Side-chain swaps in a minibinder against an Antrihabitans CBS domain-containing protein

Target, a CBS domain-containing protein from Antrihabitans: MTDNRDDEIRSVPTVPTVAEVMTSRVVAVGPLATLHEALAAMLGAGVRHLPVVHDGRCVGLLYECDALWELYLRAESAGRAGVCARSPAPFIAPDASLDAAAQVLELAGADALIVGQGDRIAGILTTTDVVHAIARAGATPSK

Starting binder: REELEEEILEEFLEALEENGFEDPRLVNTLRINGVVFFFIEADGERFILRIYPPEDEDEDDDEEFFVEAYNGGRFIFSNFDLFRER

Modelled complex:
């Protein structure tokens, strides 16, 4: 008799939190930043997504690939970070479970979530972070 | 450095042909903070090959290149295995 109750009781608190998995190095830009400036900030911070912040609020999430292609396609006529950012940026609390974060990523069709603590951006959770966390769990005996 | 970047580009273009993408060609280059972004088109698809500078600890040490690729503006893979191994 084999019972795979793990799938049925996924709310069991052995699942890591967003804070335990997230990328906590957060660099942000304003909406008027040039894409060159935004890309330089991404490279300096080692990230592929950049929150765009205006008046203390995240107004979007700039994807590196979108910035690169905008520069290629439009060169000197390229838009700025605010125009090129994907909006709205989806949010998740740092104490949320990784399961909840994965659901938000899928529902929003997003590659990353802004991890927020009240008014502050605490980190960014990427699909890569989620995959890494799952890979570590898979290394634990569970067959 | 530029010679090595060109060798990496040539290897990537050859890898694209080996994986069924016809007529890969470089269409633009962008350099930011020492990182090179090669913009490549093949079979109507768009790729970006990015090459990080080697660590600048010491020129006497081994140089390391980190290479990543994008297809259609979306990340597709970190290309260490494609570049290093068969």
């Amino acid at each position: 008799m084999t019972d795979n109750r793990d799938d049925e009781i996924r709310s069991v608190p052995t699942v890591p939190t967003v804070a335990e998995v997230m990328t906590s190095r957060v660099v942000a830009v304003g909406p008027l930043a040039t894409l060159h400036e935004a890309l330089a900030a991404m490279l300096g911070a080692g990230v592929r997504h950049l929150p765009v912040v205006h008046d203390g609020r995240c107004v979007g999430l700039l994807y590196e690939c979108d910035a690169l292609w905008e520069l290629y396609l439009r060169a000197e006529s390229a838009g700025r970070a605010g125009v090129c950012a994907r909006s709205p940026a989806p949010f998740i609390a740092p104490d949320a479970s990784l399961d909840a974060a994965a659901q938000v990523l899928e529902l929003a069709g997003a590659d990353a979530l802004i991890v927020g603590q009240g008014d502050r951006i605490a980190g960014i959770l990427t699909t890569t972070d989620v995959v890494h966390a799952i890979a570590r769990a898979g290394a634990t005996p569970s067959k | 450095r530029e010679e090595l970047e060109e060798e990496i580009l040539e290897e990537f273009l050859e890898a694209l042909e080996e994986n069924g993408f016809e007529d890969p060609r470089l269409v633009n280059t962008l350099r930011i903070n020492g990182v090179v972004f090669f913009f490549i088109e093949a079979d109507g698809e768009r790729f970006i090959l990015r090459i990080y500078p080697p660590e600048d600890e010491d020129e006497d040490d081994d140089e390391e290149f980190f290479v990543e690729a994008y297809n259609g503006g979306r990340f597709i893979f970190s290309n260490f295995d494609l570049f290093r191994e068969r």

All structures and effects described here came from prediction rather than measurement, and real binding may differ.

Trial 1. Val27Ile/Phe37His was predicted to weaken binding. In the starting binder, Val27 lay against target Tyr72, and Phe37 against target Leu43 and Leu68. The variant could not be placed reliably on the target. A polar imidazole may be a poor partner for two leucines, though the swaps were not separated. The starting design remained the baseline.

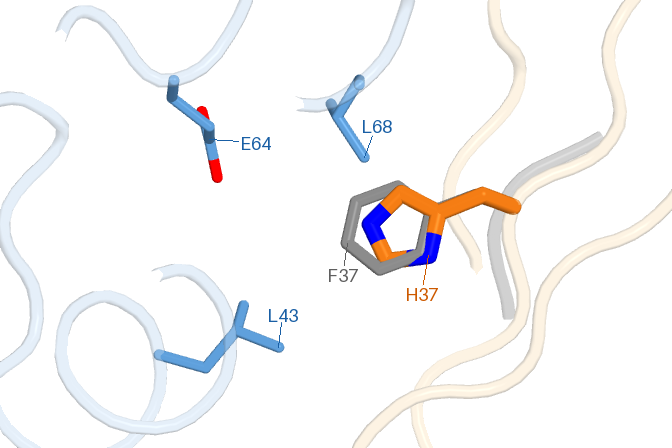
Phe37His near target Leu43, Glu64 and Leu68, with the old side chain gray, the new one orange and target residues blue. Only one of the repeated predictions is pictured each time, with dashes for its possible hydrogen bonds; the discussion ignores those that don't recur across predictions.

Trial 2. Tyr70Phe was expected to leave affinity about the same. Binder Tyr70, on the fourth strand, had hydrogen-bonded to target Arg48, whereas phenylalanine, lacking the hydroxyl, made no consistent contact. That bond apparently contributed little here. The swap was not kept.

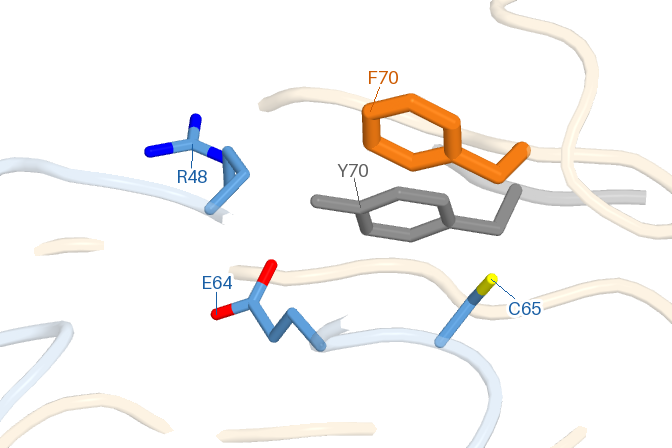
Tyr70Phe with target Arg48, Glu64 and Cys65.

Trial 3. Asn33Tyr/Arg50Leu was strongly disfavored by the calculation. The binder's loop residue Asn33 had touched target Ala40 and hydrogen-bonded to its backbone, while binder Arg50 had formed a salt bridge with target Glu64 and rested against target Arg48. No dependable arrangement emerged for the variant. Leucine can offer Glu64 neither a charge nor a hydrogen bond, and tyrosine is much bulkier than asparagine, so either swap could have been responsible.

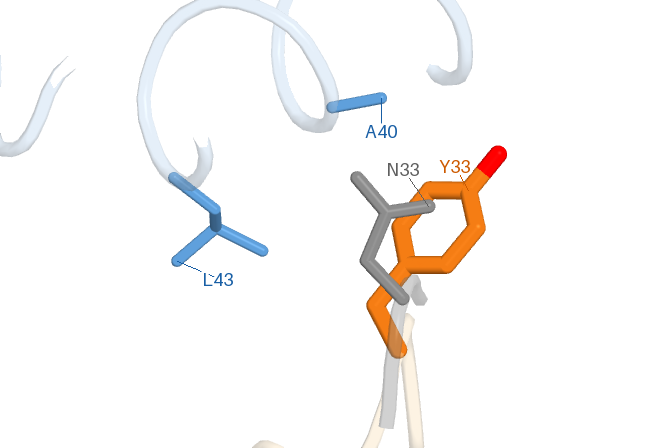
Asn33Tyr beside target Ala40 and Leu43.

Trial 4. Asn28His was expected to enhance affinity. Both the old and new side chains, on the binder's first strand, leaned on target Tyr72, and elsewhere binder Asn33 lost its packing against target Ala40. The contacts did not clearly explain the gain, although a flat imidazole may meet a tyrosine ring better than a small amide does. This variant became the baseline.

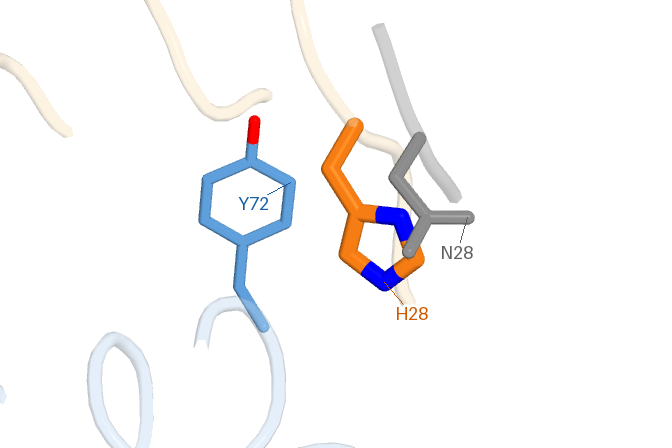
Asn28His next to target Tyr72.

Trial 5. The Ile40Glu/Tyr52Asp variant was expected to be a much weaker binder. In the baseline, binder Ile40 only grazed target Trp69, and binder Tyr52 had just a marginal contact with target Arg48. The variant's position on the target was uncertain. With so little direct contact at stake, the loss may have come from putting two charges in place of large side chains that supported the binder's sheet.

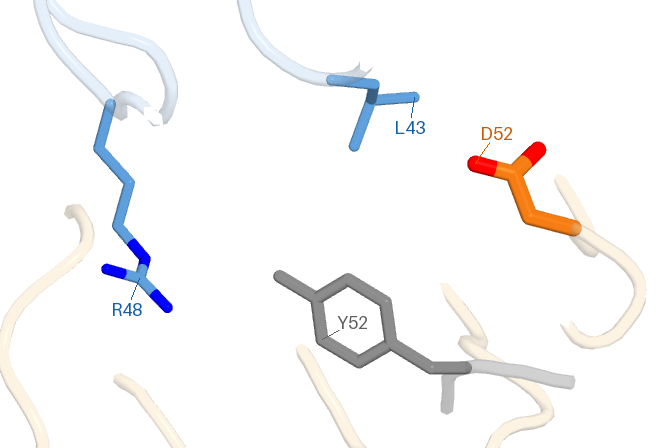
Tyr52Asp, laid onto the earlier design's pose, with target Leu43 and Arg48.

Trial 6. Phe39Leu/Gly73Pro was predicted to strengthen binding greatly. Binder Leu39, on the second strand, kept the phenylalanine's contacts with target Leu68, Trp69 and Tyr72. In a binder loop, Gly73 had hardly reached target Cys65 and Asp111, but Pro73 settled against both and against target Tyr63, and its backbone hydrogen-bonded to target Arg48. Binder Ile48 also gained contact with target Cys65, while binder Glu68 lost its salt bridge to target Arg48. Proline may have stiffened the loop while adding surface, and leucine may have fitted more easily among the rings, but their shares could not be assigned. Both swaps entered the baseline.

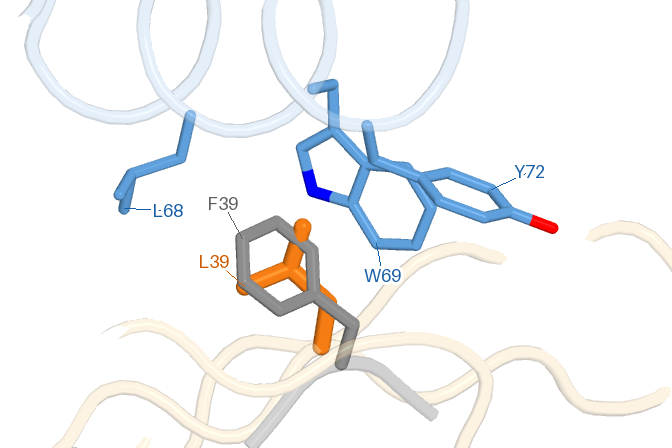
Phe39Leu among target Leu68, Trp69 and Tyr72.

Trial 7. His28Arg/Leu39Phe was expected to reduce affinity sharply. Binder Arg28 hydrogen-bonded to the backbone of target Tyr72 instead of resting against that residue, and the restored Phe39 met target Leu68 and Tyr72 but not Trp69. The binder shifted: its Ile32 and Asn33 gained contacts along the target helix running through His36 and Leu43, while its Val27 and Glu41 left target Trp69 and its Phe37 left target Glu64. The new contacts apparently did not make up for the retreat from Trp69.

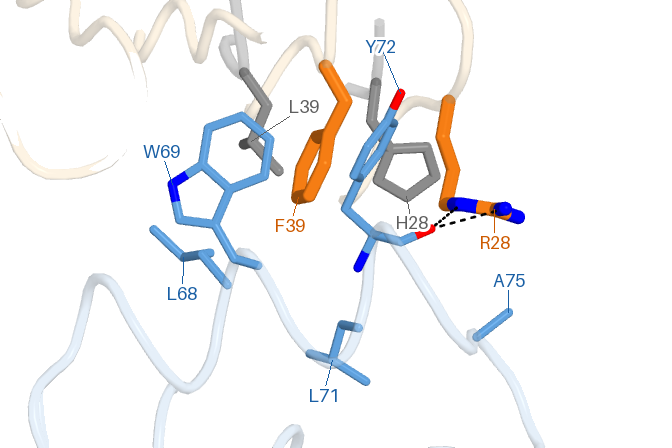
Leu39Phe and His28Arg with target Leu68, Trp69, Leu71 and Tyr72.

Trial 8. The calculation heavily disfavored Phe37Met/Arg50His. Binder Met37 still reached target Leu43, Glu64 and Leu68. Binder His50 replaced the salt bridge to target Glu64 with a hydrogen bond and no longer lay against target Arg48. Binder Glu41 also lost target Trp69, and binder Pro73 lost target Cys65. A flexible methionine and a shorter histidine may together have covered the middle of the site less well.

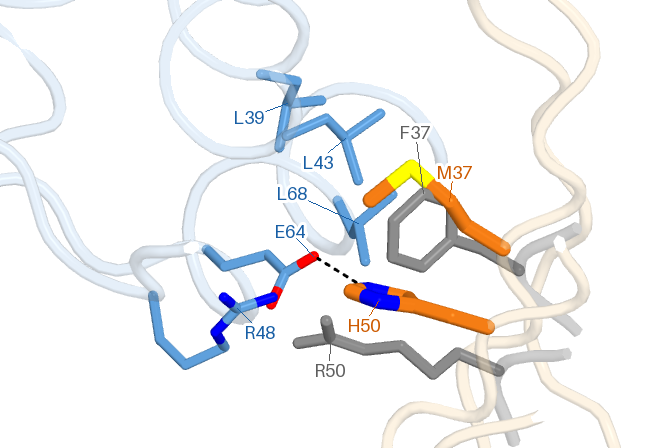
Phe37Met and Arg50His with target Leu43, Arg48, Glu64 and Leu68.

Trial 9. Arg50Tyr was predicted to leave binding essentially unchanged. On the binder's third strand, Tyr50 lay against target Arg48 and Glu64 and hydrogen-bonded to the latter. Binder Tyr52 gained a hydrogen bond and binder Glu68 a salt bridge, both to target Arg48, while binder Phe37 lost target Glu64. Giving up arginine's salt bridge may have been offset by removing its positive charge from beside target Arg48. The baseline kept Arg50.

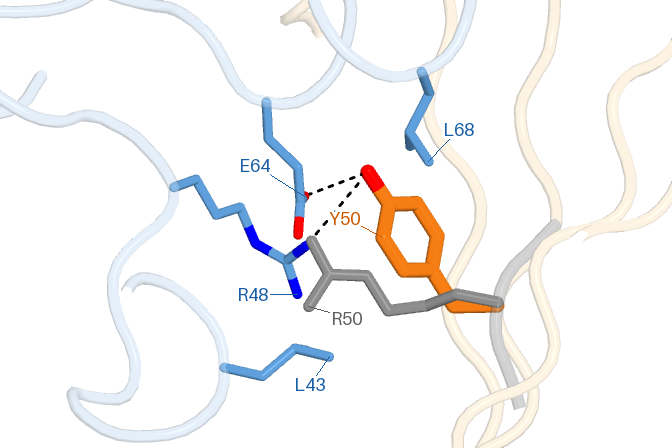
Arg50Tyr with target Arg48, Glu64, Leu43 and Leu68.

Trial 10. Val27Ile/Pro73Asp was neither favored nor disfavored by the calculation. Binder Ile27 touched target Trp69 and Tyr72, as valine had. Binder Asp73 kept the backbone bond to target Arg48 and the contacts with target Tyr63 and Asp111, adding a salt bridge to Arg48 and a hydrogen bond to target His49. However, it brought its negative charge close to Asp111 and gave up target Cys65. Binder Ile48 lost Cys65 too, and binder Glu41 lost target Trp69. Gains and losses seemed to cancel, and neither swap was carried forward.

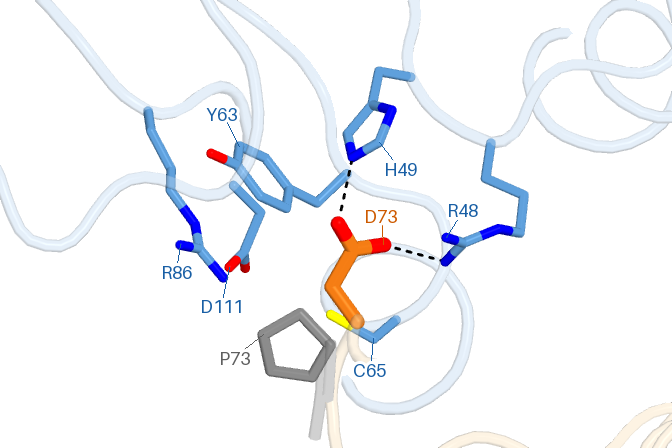
Pro73Asp with target Arg48, His49, Tyr63, Cys65 and Asp111.

Trial 11. Val27Tyr/Arg50Tyr was predicted to weaken binding substantially. Binder Tyr27 kept target Tyr72 but lost Trp69, and binder Tyr50 touched and hydrogen-bonded to target Glu64 without resting on Arg48. Binder Glu41 also left target Trp69, and binder Pro73 left target Tyr63 and Cys65. Since Arg50Tyr alone had been neutral, the result pointed to Tyr27, at least in this pairing. Its ring was perhaps too large for the space beside the target's aromatic residues.

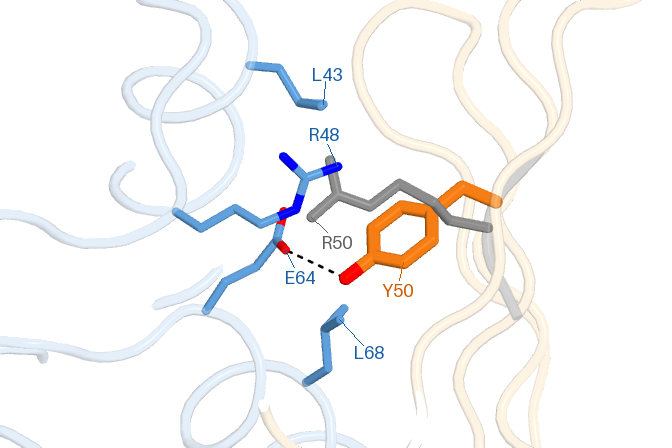
Arg50Tyr near target Leu43, Arg48, Glu64 and Leu68.

Trial 12. With Leu30Met, the expected affinity stayed about level. Methionine on the binder's first strand met target Leu68 and Leu71 just as leucine had, suggesting that this nonpolar patch accepted more than one side-chain shape. The baseline was unchanged.

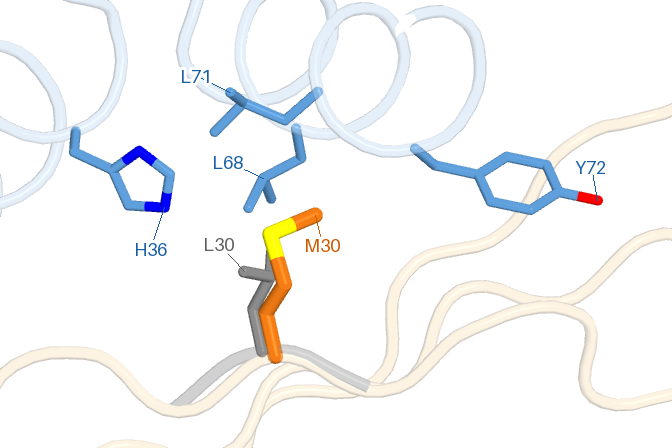
Leu30Met with target Leu68, Leu71, His36 and Tyr72.

Trial 13. Ile32Tyr/Ile40Trp was expected to give a far weaker binder. Binder Ile32 had nestled against target Leu39 and Leu43; tyrosine kept Leu43, lost Leu39 and hydrogen-bonded to target His36. Binder Trp40, like the isoleucine before it, only brushed target Trp69. Binder Val35 lost target Leu43, and binder Pro73 lost target Asp111. The added bulk seemed to disturb the nonpolar fit, though neither swap could be singled out.

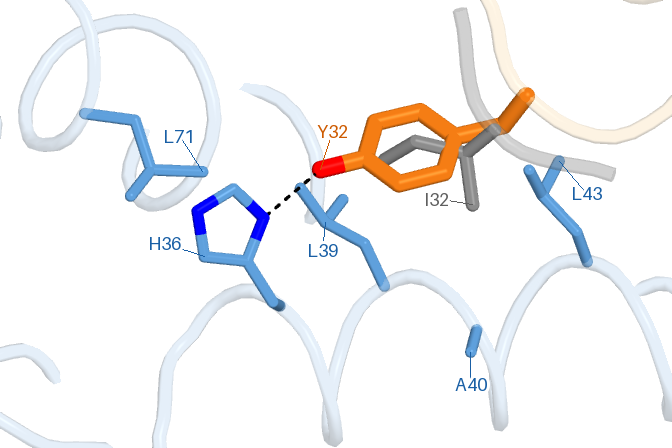
Ile32Tyr with target His36, Leu39, Ala40 and Leu43.

Trial 14. A large drop in affinity was expected for Arg46Phe/Pro73Phe. Binder Arg46 had lain along target Trp69, and binder Pro73 had sat against target Tyr63, Cys65 and Asp111, with its backbone bonded to target Arg48. The prediction did not settle on a trustworthy complex. Phenylalanine may have been too bulky for a loop site that had accepted glycine, proline and aspartate, but the swap at binder position 46 could also have contributed.

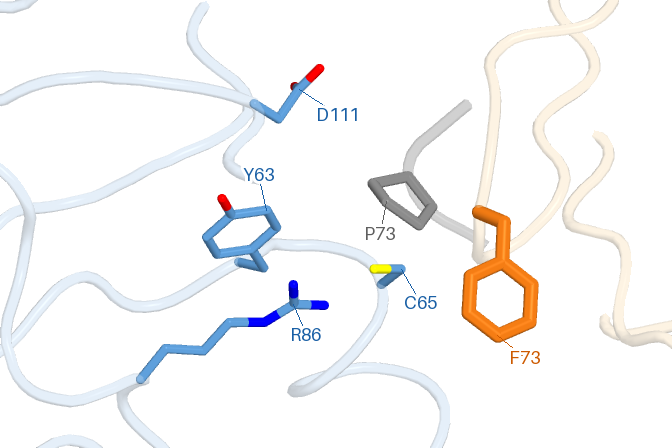
Pro73Phe, laid onto the earlier design's pose, with target Tyr63, Cys65 and Asp111.

Trial 15. Leu39Ala/Arg50Pro was strongly disfavored by the calculation. Binder Leu39 had joined target Leu68, Trp69 and Tyr72, and binder Arg50 had spanned target Arg48 and Glu64. The variant's contacts could not be read with any certainty. Alanine would probably leave a gap in the nonpolar cluster, while proline would remove the partner for Glu64 and could disrupt the strand's backbone hydrogen bonding.

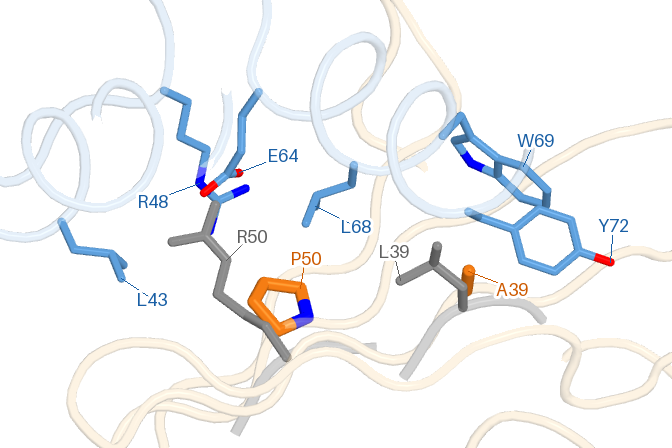
Leu39Ala and Arg50Pro with target Arg48, Glu64, Leu68, Trp69 and Tyr72.

Trial 16. Phe47Arg was predicted to weaken binding by a wide margin. Neither side chain at this position on the binder's third strand had more than a glancing contact with target Trp69. Binder Glu68 regained its salt bridge to target Arg48, while binder Tyr70 stopped resting against Arg48 and binder Pro73 left target Asp111. These changes did not readily explain so large a loss. Phe47 may have supported the binder's own core, where a charge would be costly.

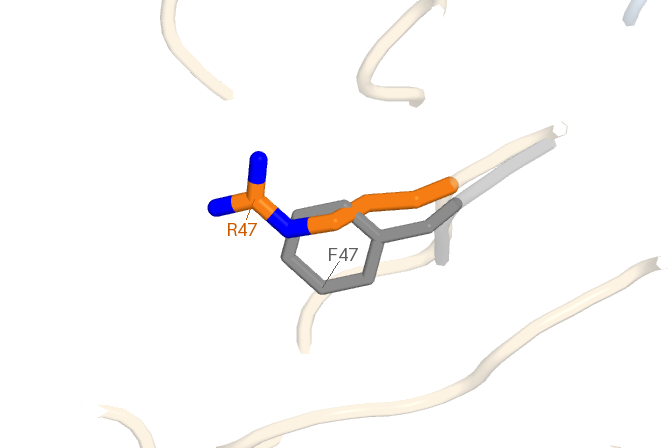
Phe47Arg, with no target residue close enough to be drawn.

Trial 17. Leu30Ile/Ile48Val was expected to reduce affinity. Binder Ile30 kept target Leu68 but lost Leu71, and the shorter binder Val48 kept target Leu68 and Trp69 but lost Cys65. Binder Ile32 gained target His36. Coverage of the target helix carrying Cys65 and Leu71 was thinner, although that alone did not establish the cause. The baseline stayed as it was.

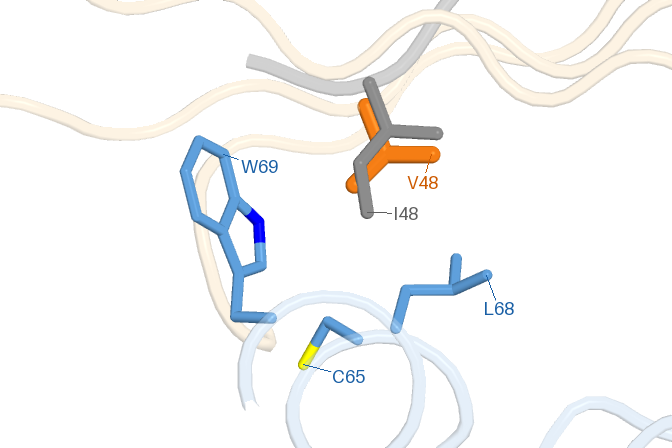
Ile48Val with target Cys65, Leu68 and Trp69.

Trial 18. Leu30Ile/Ile48Thr was predicted to strengthen binding. Binder Ile30 this time reached both target Leu68 and Leu71, while binder Thr48 lost target Cys65 and only skimmed Leu68 and Trp69. This variant differed from the previous one only at binder position 48, so threonine was favored over the similarly sized valine when Ile30 was present. The contacts did not explain why, since threonine touched the target less. Both swaps were kept.

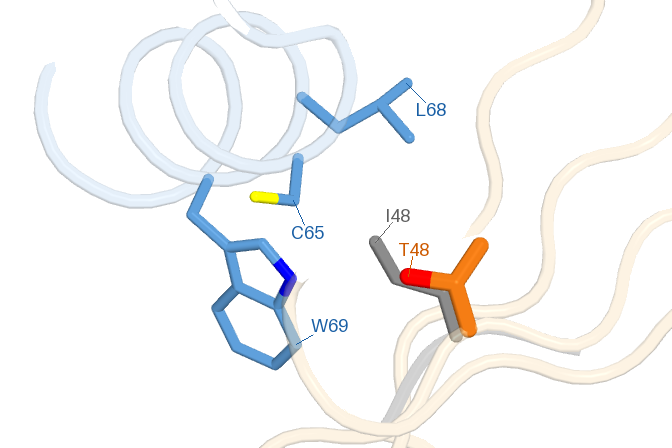
Ile48Thr with target Cys65, Leu68 and Trp69.

The design from trial 18 was the best overall, carrying Asn28His/Leu30Ile/Phe39Leu/Ile48Thr/Gly73Pro. Its interface was predicted with confidence, and it was expected to be a much stronger binder than the starting design.

Final binder: REELEEEILEEFLEALEENGFEDPRLVHTIRINGVVFFLIEADGERFTLRIYPPEDEDEDDDEEFFVEAYNGPRFIFSNFDLFRER

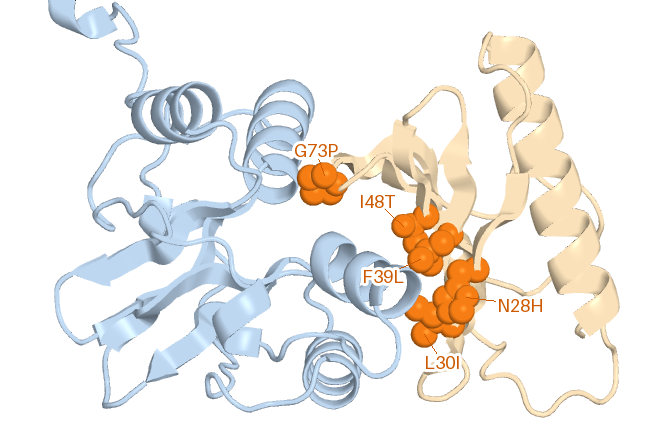
The whole final complex, with the target pale blue, the binder pale orange and side chains that differ from the start as orange spheres.

The predictions favored a binder sheet that covered the target's helical nonpolar surface with closely fitting side chains. Around target Leu68, Trp69, Leu71 and Tyr72, this meant a small branched residue at binder position 27, histidine at 28, a medium nonpolar residue at 30 and leucine at 39, with binder Glu41 and Arg46 flanking the tryptophan. Binder Ile32, Val35 and Phe37 covered target Leu43, and Phe37 also reached Leu68. At binder position 48, threonine paired with Ile30 was preferred despite making little contact.

At the polar edge, the predictions accepted arginine or tyrosine at binder position 50, both long enough to lie against target Arg48 while bonding to Glu64. They favored a compact residue at binder position 73, proline or, alongside Ile27, aspartate, which touched target Tyr63 and Asp111 and offered a backbone hydrogen bond to Arg48. Additional polar bonds to Arg48 did not by themselves bring a predicted gain.

The calculation disfavored arginine in place of binder Phe47, even though that position scarcely met the target. It also disfavored variants with large rings at binder positions 27, 32 or 73, alanine at 39, histidine or methionine at 37, leucine, histidine or proline at 50, or acidic residues at 40 and 52. Those swaps were all tried in pairs, so the case against any one of them was less certain.